# A nanobody on the helices of an Hpt domain

An aspartate on one helix of this Hpt domain-containing protein sits amid a cluster of polar side chains from a nanobody's CDR2 loop. Nearby, hydrophobic residues and an arginine meet CDR1, while CDR3 reaches further along the helical face. All structures and binding effects here are computational predictions, with no experimental measurements behind them.

The target sequence is: MRNEQNSKIIDYSSALERVGGDESFLKELIDLYIEDFGEKFVQLQKAVEQENLDQVKEIGHSLKGSSGNLSLPSLQEASYQMEMAGKEKNIEKAKKALTLLDQEFRQLNEFLLKNN

The starting nanobody is: DVQLVESGGGLVQPGGSLRLSCAASGDIFSIPFMGWYRQAPGKQRELVATISITGRTNYADSVKGRFTISRDNAKNTVYLQMNSLRPEDTAVYYCNARSLPLGSDYIDYWGQGTLVTVSS

In silico complex, binder last:
């Protein structure tokens, strides 16, 4: 059960395979993702506040891609919801996706702290 | 909110060693990066060392090979092991945690500092 929950946070075997088994490189990519997420999350907060739904779509799309590249299924899904909120011009959906993104990011950080 | 409490500062002779500790409490899952800064009298605060959530470290050139940053995630504590201390290392040392993501800007949390004096 804990392994199924953790694989929704990060599919570690898939992520490690994508970098050819180089765990040191994977850690570097995870650290870069965390910094990029922080910067983009601030941009999303501003875009939602300003109801700039084109920017919501674009940033959601970008986070969906980077989450997918690191095999982060829950963050990828939350990013997809943000992208769709932008496409649908639905500000209330964007607000919910912002909360979901924050929650899933904290879950990733908790996982990383407990397993490093 | 995050609270940082430093300890371990003191007076030491050149060539000596000290270990600083920084215990973090509160919303610790919002602070993936921690580090140590220092400020000598009359100078600007400068970076000493950082440690990431995955354990990757970075050091100022002036301390490489002498200082080691480490993290005990079970205790939410970051350490700075300082060896081969020099008078130039005399400063107030501050623990820092950077919160991501929050608001429109990064939020830096700081401890109150611990004094390290290196003198013969």

Residues are numbered sequentially along each chain, without an antibody numbering scheme. The aspartate is the target's D31, and its partners are the nanobody's S52, T54 and R56. Each round mutates the parent, meaning the best design so far, and is judged against it. Mutations are always in the nanobody.

## CDR1 and CDR2 on the helical face

Round 1 tries F33->L, which the structural model says sharply decreases binding. In the parent, this CDR1 phenylalanine rests against the target's I34 and E35. The leucine variant has no reliable placement on the target, so there are no new contacts to explain the loss.

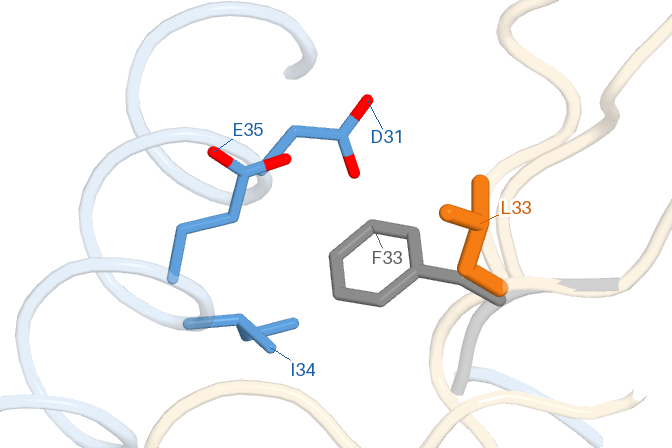
F33->L overlaid on the parent's pose near target D31, I34 and E35, with the old side chain gray, the new one orange and target residues blue. Here and below, any dashes link polar atoms that lie close in one sampled model; only those that persist from model to model count as bonds in the text.

With S30->D in place in round 2, the target is predicted to be engaged far worse than by the parent. The CDR1 serine only grazes the target's R106. An aspartate might seem a natural partner for that arginine, but the model cannot settle on a complex. One possibility is that the extra charge disturbs a loop that already carries the acidic D27.

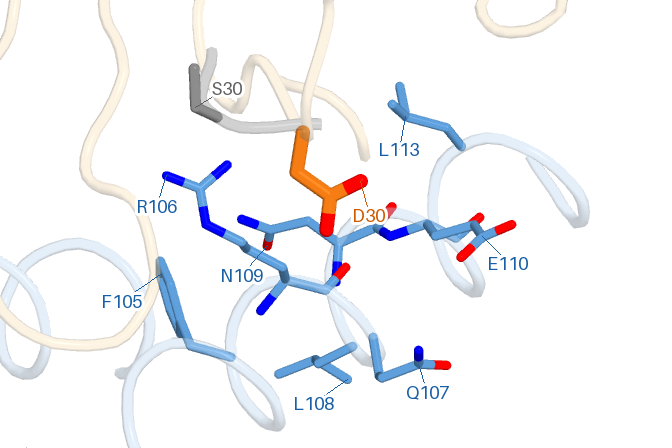
S30->D overlaid on the parent's pose, with target residues including R106, N109 and E110.

Following T54->Q in round 3, the complex shows severely impaired binding in the prediction. This CDR2 threonine nestles against the target's K27, I30 and D31 and hydrogen-bonds to D31. Glutamine can also donate a hydrogen bond, but from a longer, more flexible arm. No dependable pose emerges, suggesting that polarity alone is not enough.

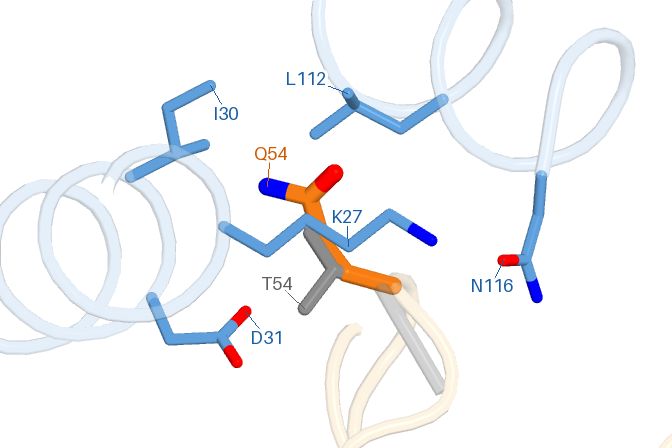
T54->Q beside target K27, I30 and D31.

For F29->K in round 4, the computed verdict is unfavorable. The CDR1 phenylalanine lies against the target's E110 and L113, while its backbone hydrogen-bonds to N109. Lysine could in principle pair with E110, yet the variant's position is uncertain. A charged side chain may be a poor substitute for a ring covering L113.

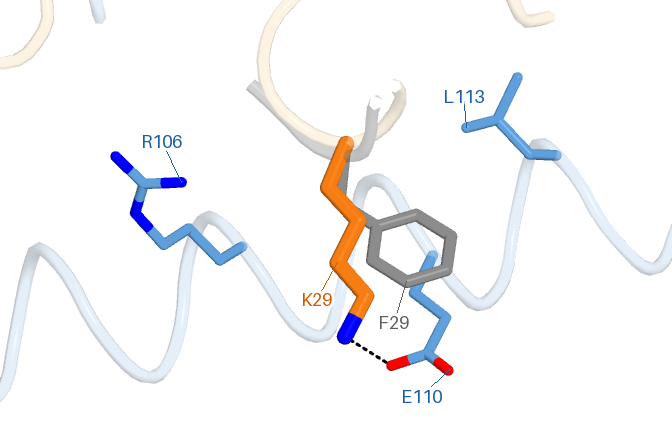
F29->K near target R106, E110 and L113.

## CDR2 around D31, and a position in CDR3

Round 5 combines T54->N + R56->W, and the model predicts a steep fall in binding. Besides the threonine's contacts, the parent has R56 lying along the target's K27 and E28 and forming a salt bridge with D31. Tryptophan cannot supply that charge, and asparagine lacks threonine's methyl group. The variant finds no convincing pose, and the blame cannot be divided between the mutations.

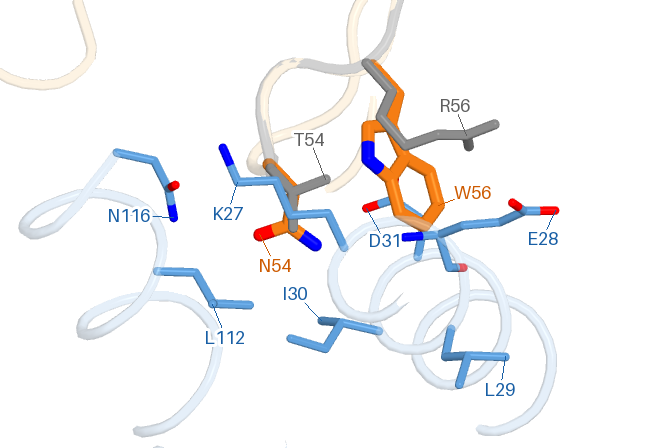
T54->N + R56->W overlaid on the parent's pose near target K27, E28, I30 and D31.

With R56->K in round 6, the nanobody is expected to engage the target less well. Lysine keeps the positive charge and still touches the target's E28, but the contact with K27 and the salt bridge to D31 are gone. Arginine's longer reach and broad guanidinium group probably let it meet the aspartate where lysine does not.

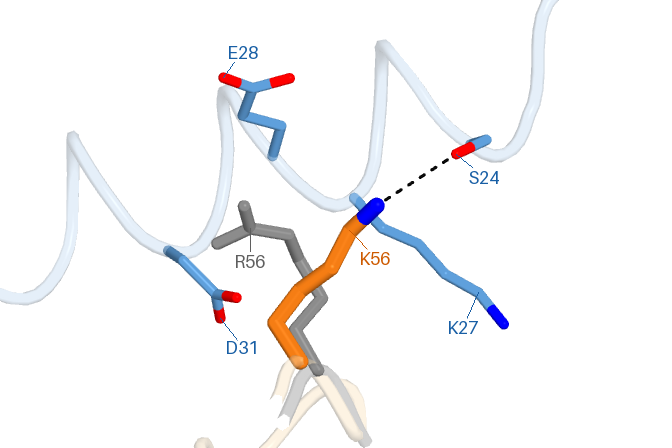
R56->K with target S24, K27, E28 and D31.

After S52->K + L102->F in round 7, modelled binding is badly impaired. In the parent, S52 hydrogen-bonds to the target's D31, while L102 in CDR3 just brushes the target's Q45 and R106. Both replacements are bulkier, and either might crowd its surroundings. With no trustworthy complex and no separate test of either, the cause stays open.

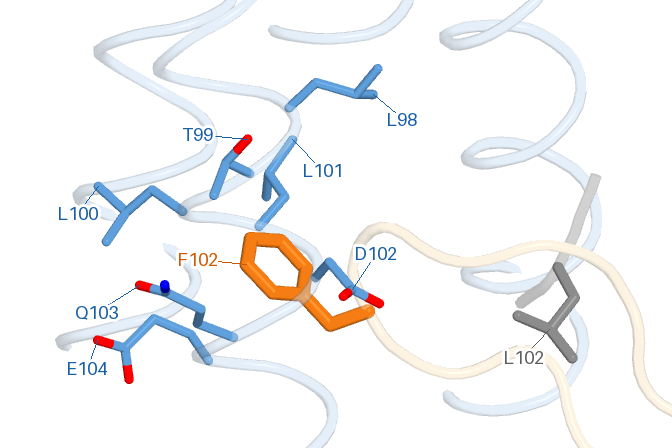
L102->F overlaid on the parent's pose near target L98, T99 and D102.

## CDR1 beside R106

The predicted verdict on D27->W in round 8 is strongly unfavorable. The nanobody's D27 forms a salt bridge with the target's R106. Tryptophan can stack against arginine, but it offers no negative charge and needs much more room. The model gives this variant no secure placement.

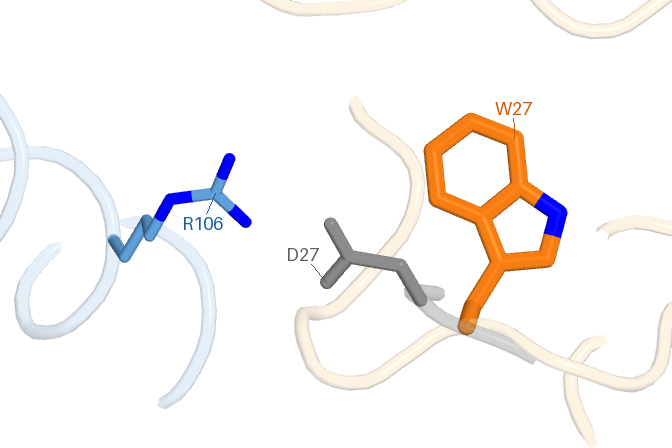
D27->W overlaid on the parent's pose beside target R106.

According to the model, I28->G in round 9 leaves binding about the same. The isoleucine makes only glancing contact with the target's L113, whereas the glycine's backbone hydrogen-bonds to R106. In exchange, the nanobody's D27 loses its salt bridge, and F29 loses both its hydrogen bond to N109 and its contact with E110. A more flexible loop seems to trade one arrangement for another of similar worth. The starting design remains the parent.

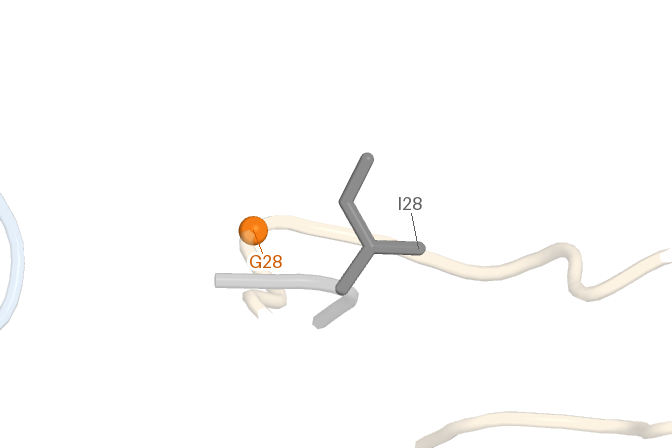
I28->G, with the parent laid onto the new pose and no target residue close enough to draw.

## The tip of CDR2

With T54->A in round 10, predicted engagement is much worse than the parent's. Alanine removes the hydroxyl that can bond to the target's D31, along with some of the bulk that meets K27 and I30. No reliable pose remains. Since glutamine also fared poorly, simply making room is evidently no solution.

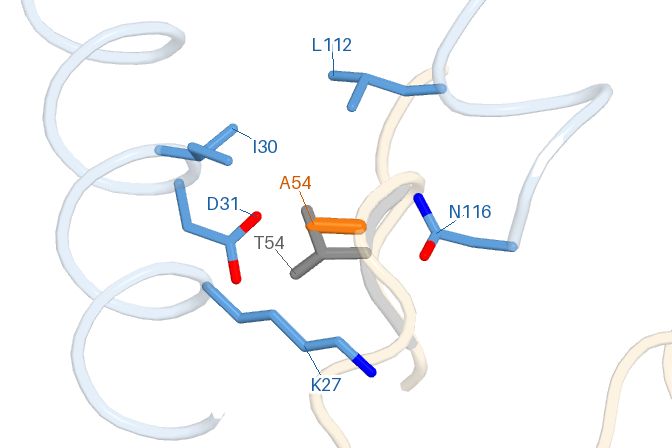
T54->A facing target K27, I30 and D31.

Following T54->L in round 11, computed binding is impaired. Leucine offers hydrophobic surface for the target's I30 but no hydrogen bond for D31, and its placement is again uncertain. The setback is smaller than with alanine or glutamine. Together, the variants suggest that the site favors threonine's compact pairing of a methyl and a hydroxyl.

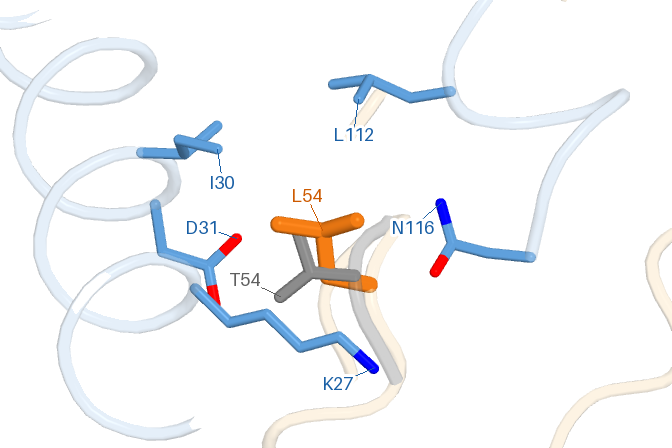
T54->L near target K27, I30, D31 and L112.

For I53->N in round 12, the model's verdict is heavily unfavorable. The isoleucine sits against the target's N109, L112 and L113, a largely hydrophobic patch. Asparagine is similar in size, but its amide would give up water for little return against leucines. That may be why the variant has no well-defined pose.

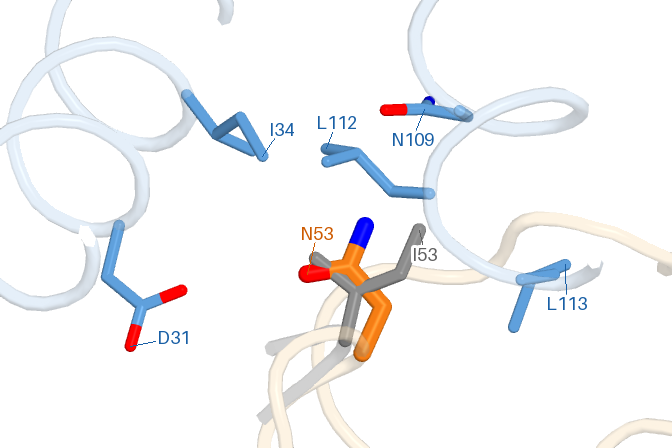
I53->N overlaid on the parent's pose near target N109, L112 and L113.

In round 13, the model predicts that S52->G decreases binding. Glycine deletes the side chain that hydrogen-bonds to the target's D31 and may also loosen the loop. The complex cannot be placed with confidence, but the result fits the idea that this small hydroxyl helps hold CDR2 on the aspartate.

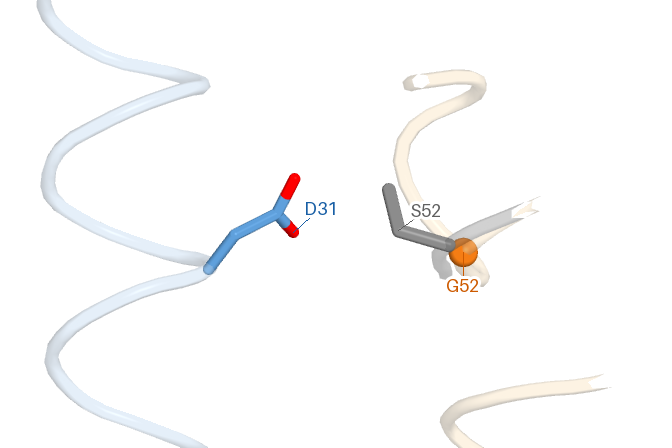
S52->G overlaid on the parent's pose beside target D31.

## CDR1 from I34 to R106

With F33->Q in round 14, the target is predicted to be engaged about as well as by the parent. Phenylalanine's contacts with the target's I34 and E35 disappear, and glutamine makes no lasting ones of its own. The ring's contacts therefore look dispensable, and losing them cannot by itself explain leucine's poor showing in round 1. The parent is kept.

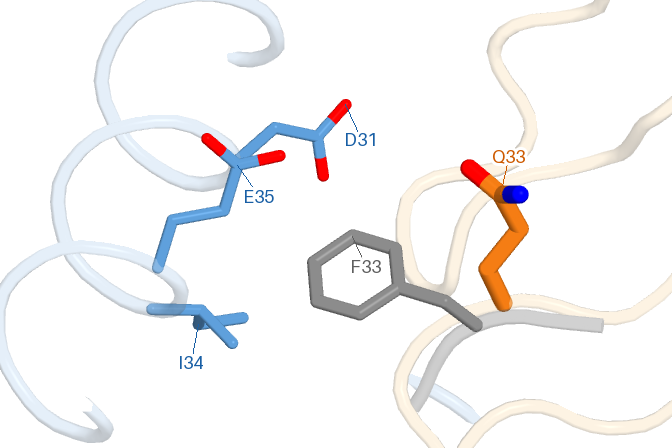
F33->Q near target D31, I34 and E35.

Following P32->L in round 15, the modelled complex shows improved binding. Proline touches the target's I34, while leucine instead rests on F105, a good hydrophobic match. The nanobody's F33 lets go of I34, but its T54 now reaches the target's L112, its L100 meets F41, and its L102 meets D102. These scattered changes suggest that the whole nanobody settles a little differently. This variant becomes the parent.

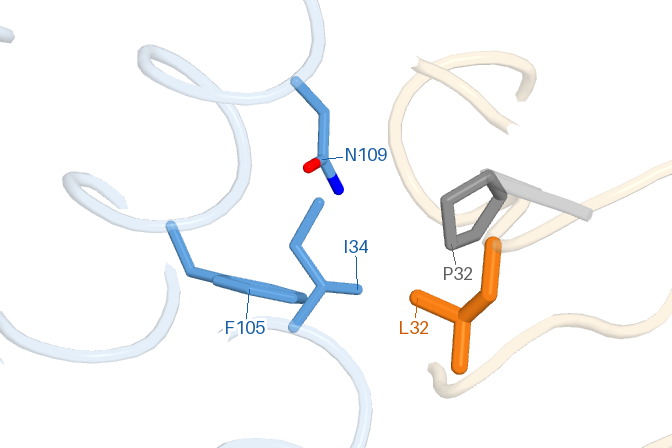
P32->L with target I34, F105 and N109.

For D27->F in round 16, the computed verdict is decidedly unfavorable. As with tryptophan, an aromatic ring replaces the carboxylate that pairs with the target's R106, and no credible pose results. Round 9 shows that the salt bridge can be lost in a rearranged loop, so the trouble may lie in adding a bulky ring as well as in removing the charge.

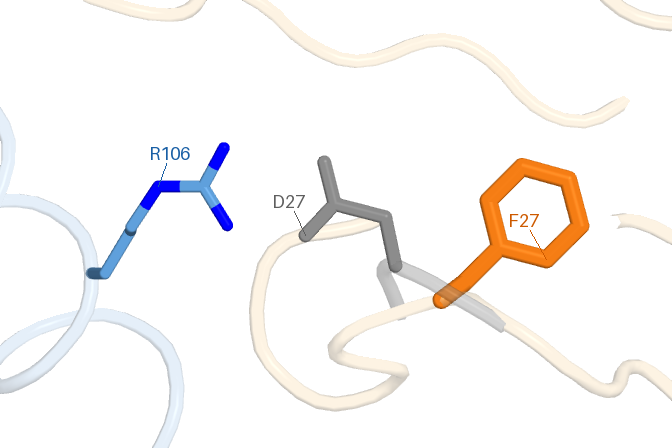
D27->F overlaid on the parent's pose beside target R106.

## CDR3 and CDR1 across the site

According to the structural model, S99->T in round 17 increases binding. Neither serine nor threonine at this CDR3 position keeps steady contact with the target. The gains lie elsewhere: the nanobody's L100 reaches the target's F37, and its Y106 lies against V42 and hydrogen-bonds to the backbone of G38. The branched threonine may steady CDR3 in a shape that suits this helix. It joins L32 in the parent.

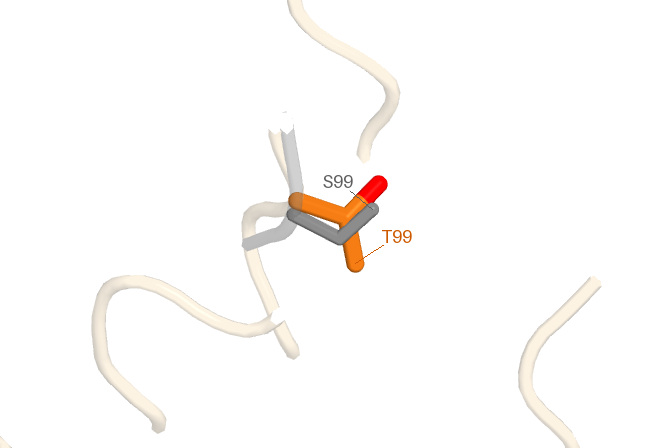
S99->T, with no target residue close enough to draw.

With F29->L in round 18, the target is predicted to be engaged far less well. Leucine keeps the backbone hydrogen bond to the target's N109 and the contact with E110, but touches R106 in place of L113. Over in CDR3, Y106 loses its hydrogen bond to the target's G38. These modest shifts do not readily account for so large a drop.

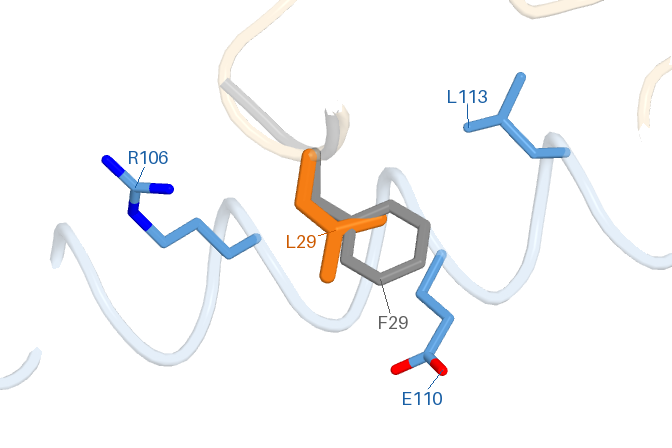
F29->L beside target R106, E110 and L113.

Following F29->L + P101->R in round 19, the complex shows improved binding over the parent in the prediction. L29 makes the same contacts as in round 18. In CDR3, proline only skims the target's F41, Q45 and R106, and arginine does likewise while also approaching D102. The nanobody's L102 gains contact with the target's T99 and a backbone hydrogen bond to D102, although its L100 leaves F37.

Rounds 18 and 19 differ only by P101->R, so that mutation accounts for the reversal when L29 is present. Arginine forms no salt bridge, and the benefit may come from replacing proline and freeing the backbone next to L102. Whether L29 helps is unknown, because P101->R is never tried alone. Both mutations are kept.

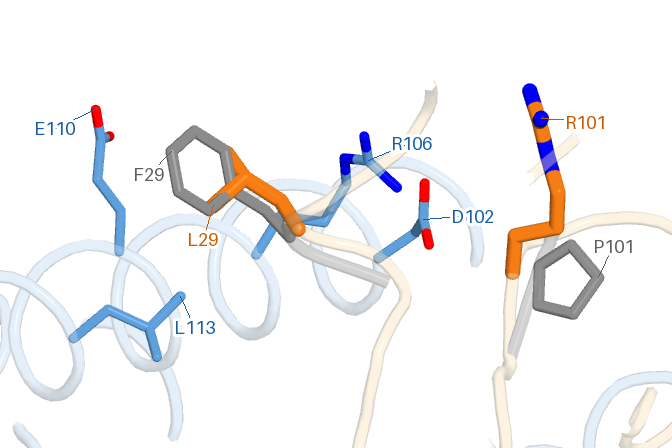
F29->L + P101->R with target D102, R106, E110 and L113.

## What this target wants from a binder

The best design carries F29->L + P32->L + S99->T + P101->R. Its interface is modelled with confidence, and it is predicted to bind far better than the starting nanobody.

Its sequence is: DVQLVESGGGLVQPGGSLRLSCAASGDILSILFMGWYRQAPGKQRELVATISITGRTNYADSVKGRFTISRDNAKNTVYLQMNSLRPEDTAVYYCNARTLRLGSDYIDYWGQGTLVTVSS

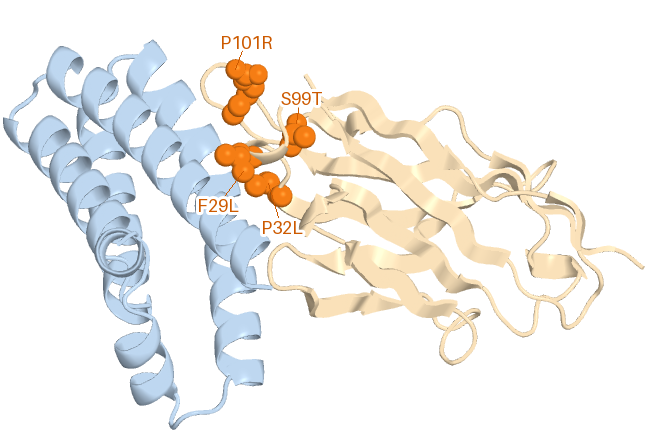
The final complex, with the target pale blue, the nanobody pale orange and side chains that differ from the start as orange spheres.

Around the target's D31, the predictions favor a precise set of CDR2 partners: a small hydroxyl at 52, threonine at 54 and arginine at 56. They also favor hydrophobic side chains on the target's hydrophobic patches, with I53 on L112 and L113, and L32 on F105. In CDR1, the acidic D27 pairs with the target's R106, and position 29 meets E110 and supplies a backbone hydrogen bond to N109. The framework's N73 bonds to the backbone of the target's L113 and N116, though it is never varied.

In CDR3, the predictions favor T99 and, at least alongside L29, R101, apparently for their effect on loop shape. That loop lays L100 and L102 on the surface around the target's F41, places Y106 against G38 and V42, and makes backbone hydrogen bonds to Q45 and D102.

The models argue against aromatic rings at nanobody position 27, lysine at 29, aspartate at 30, leucine at 33 and asparagine at 53. They disfavor leucine at 29 while P101 remains. Above all, they favor leaving the partners of D31 intact, since even exchanging arginine for lysine weakens predicted binding.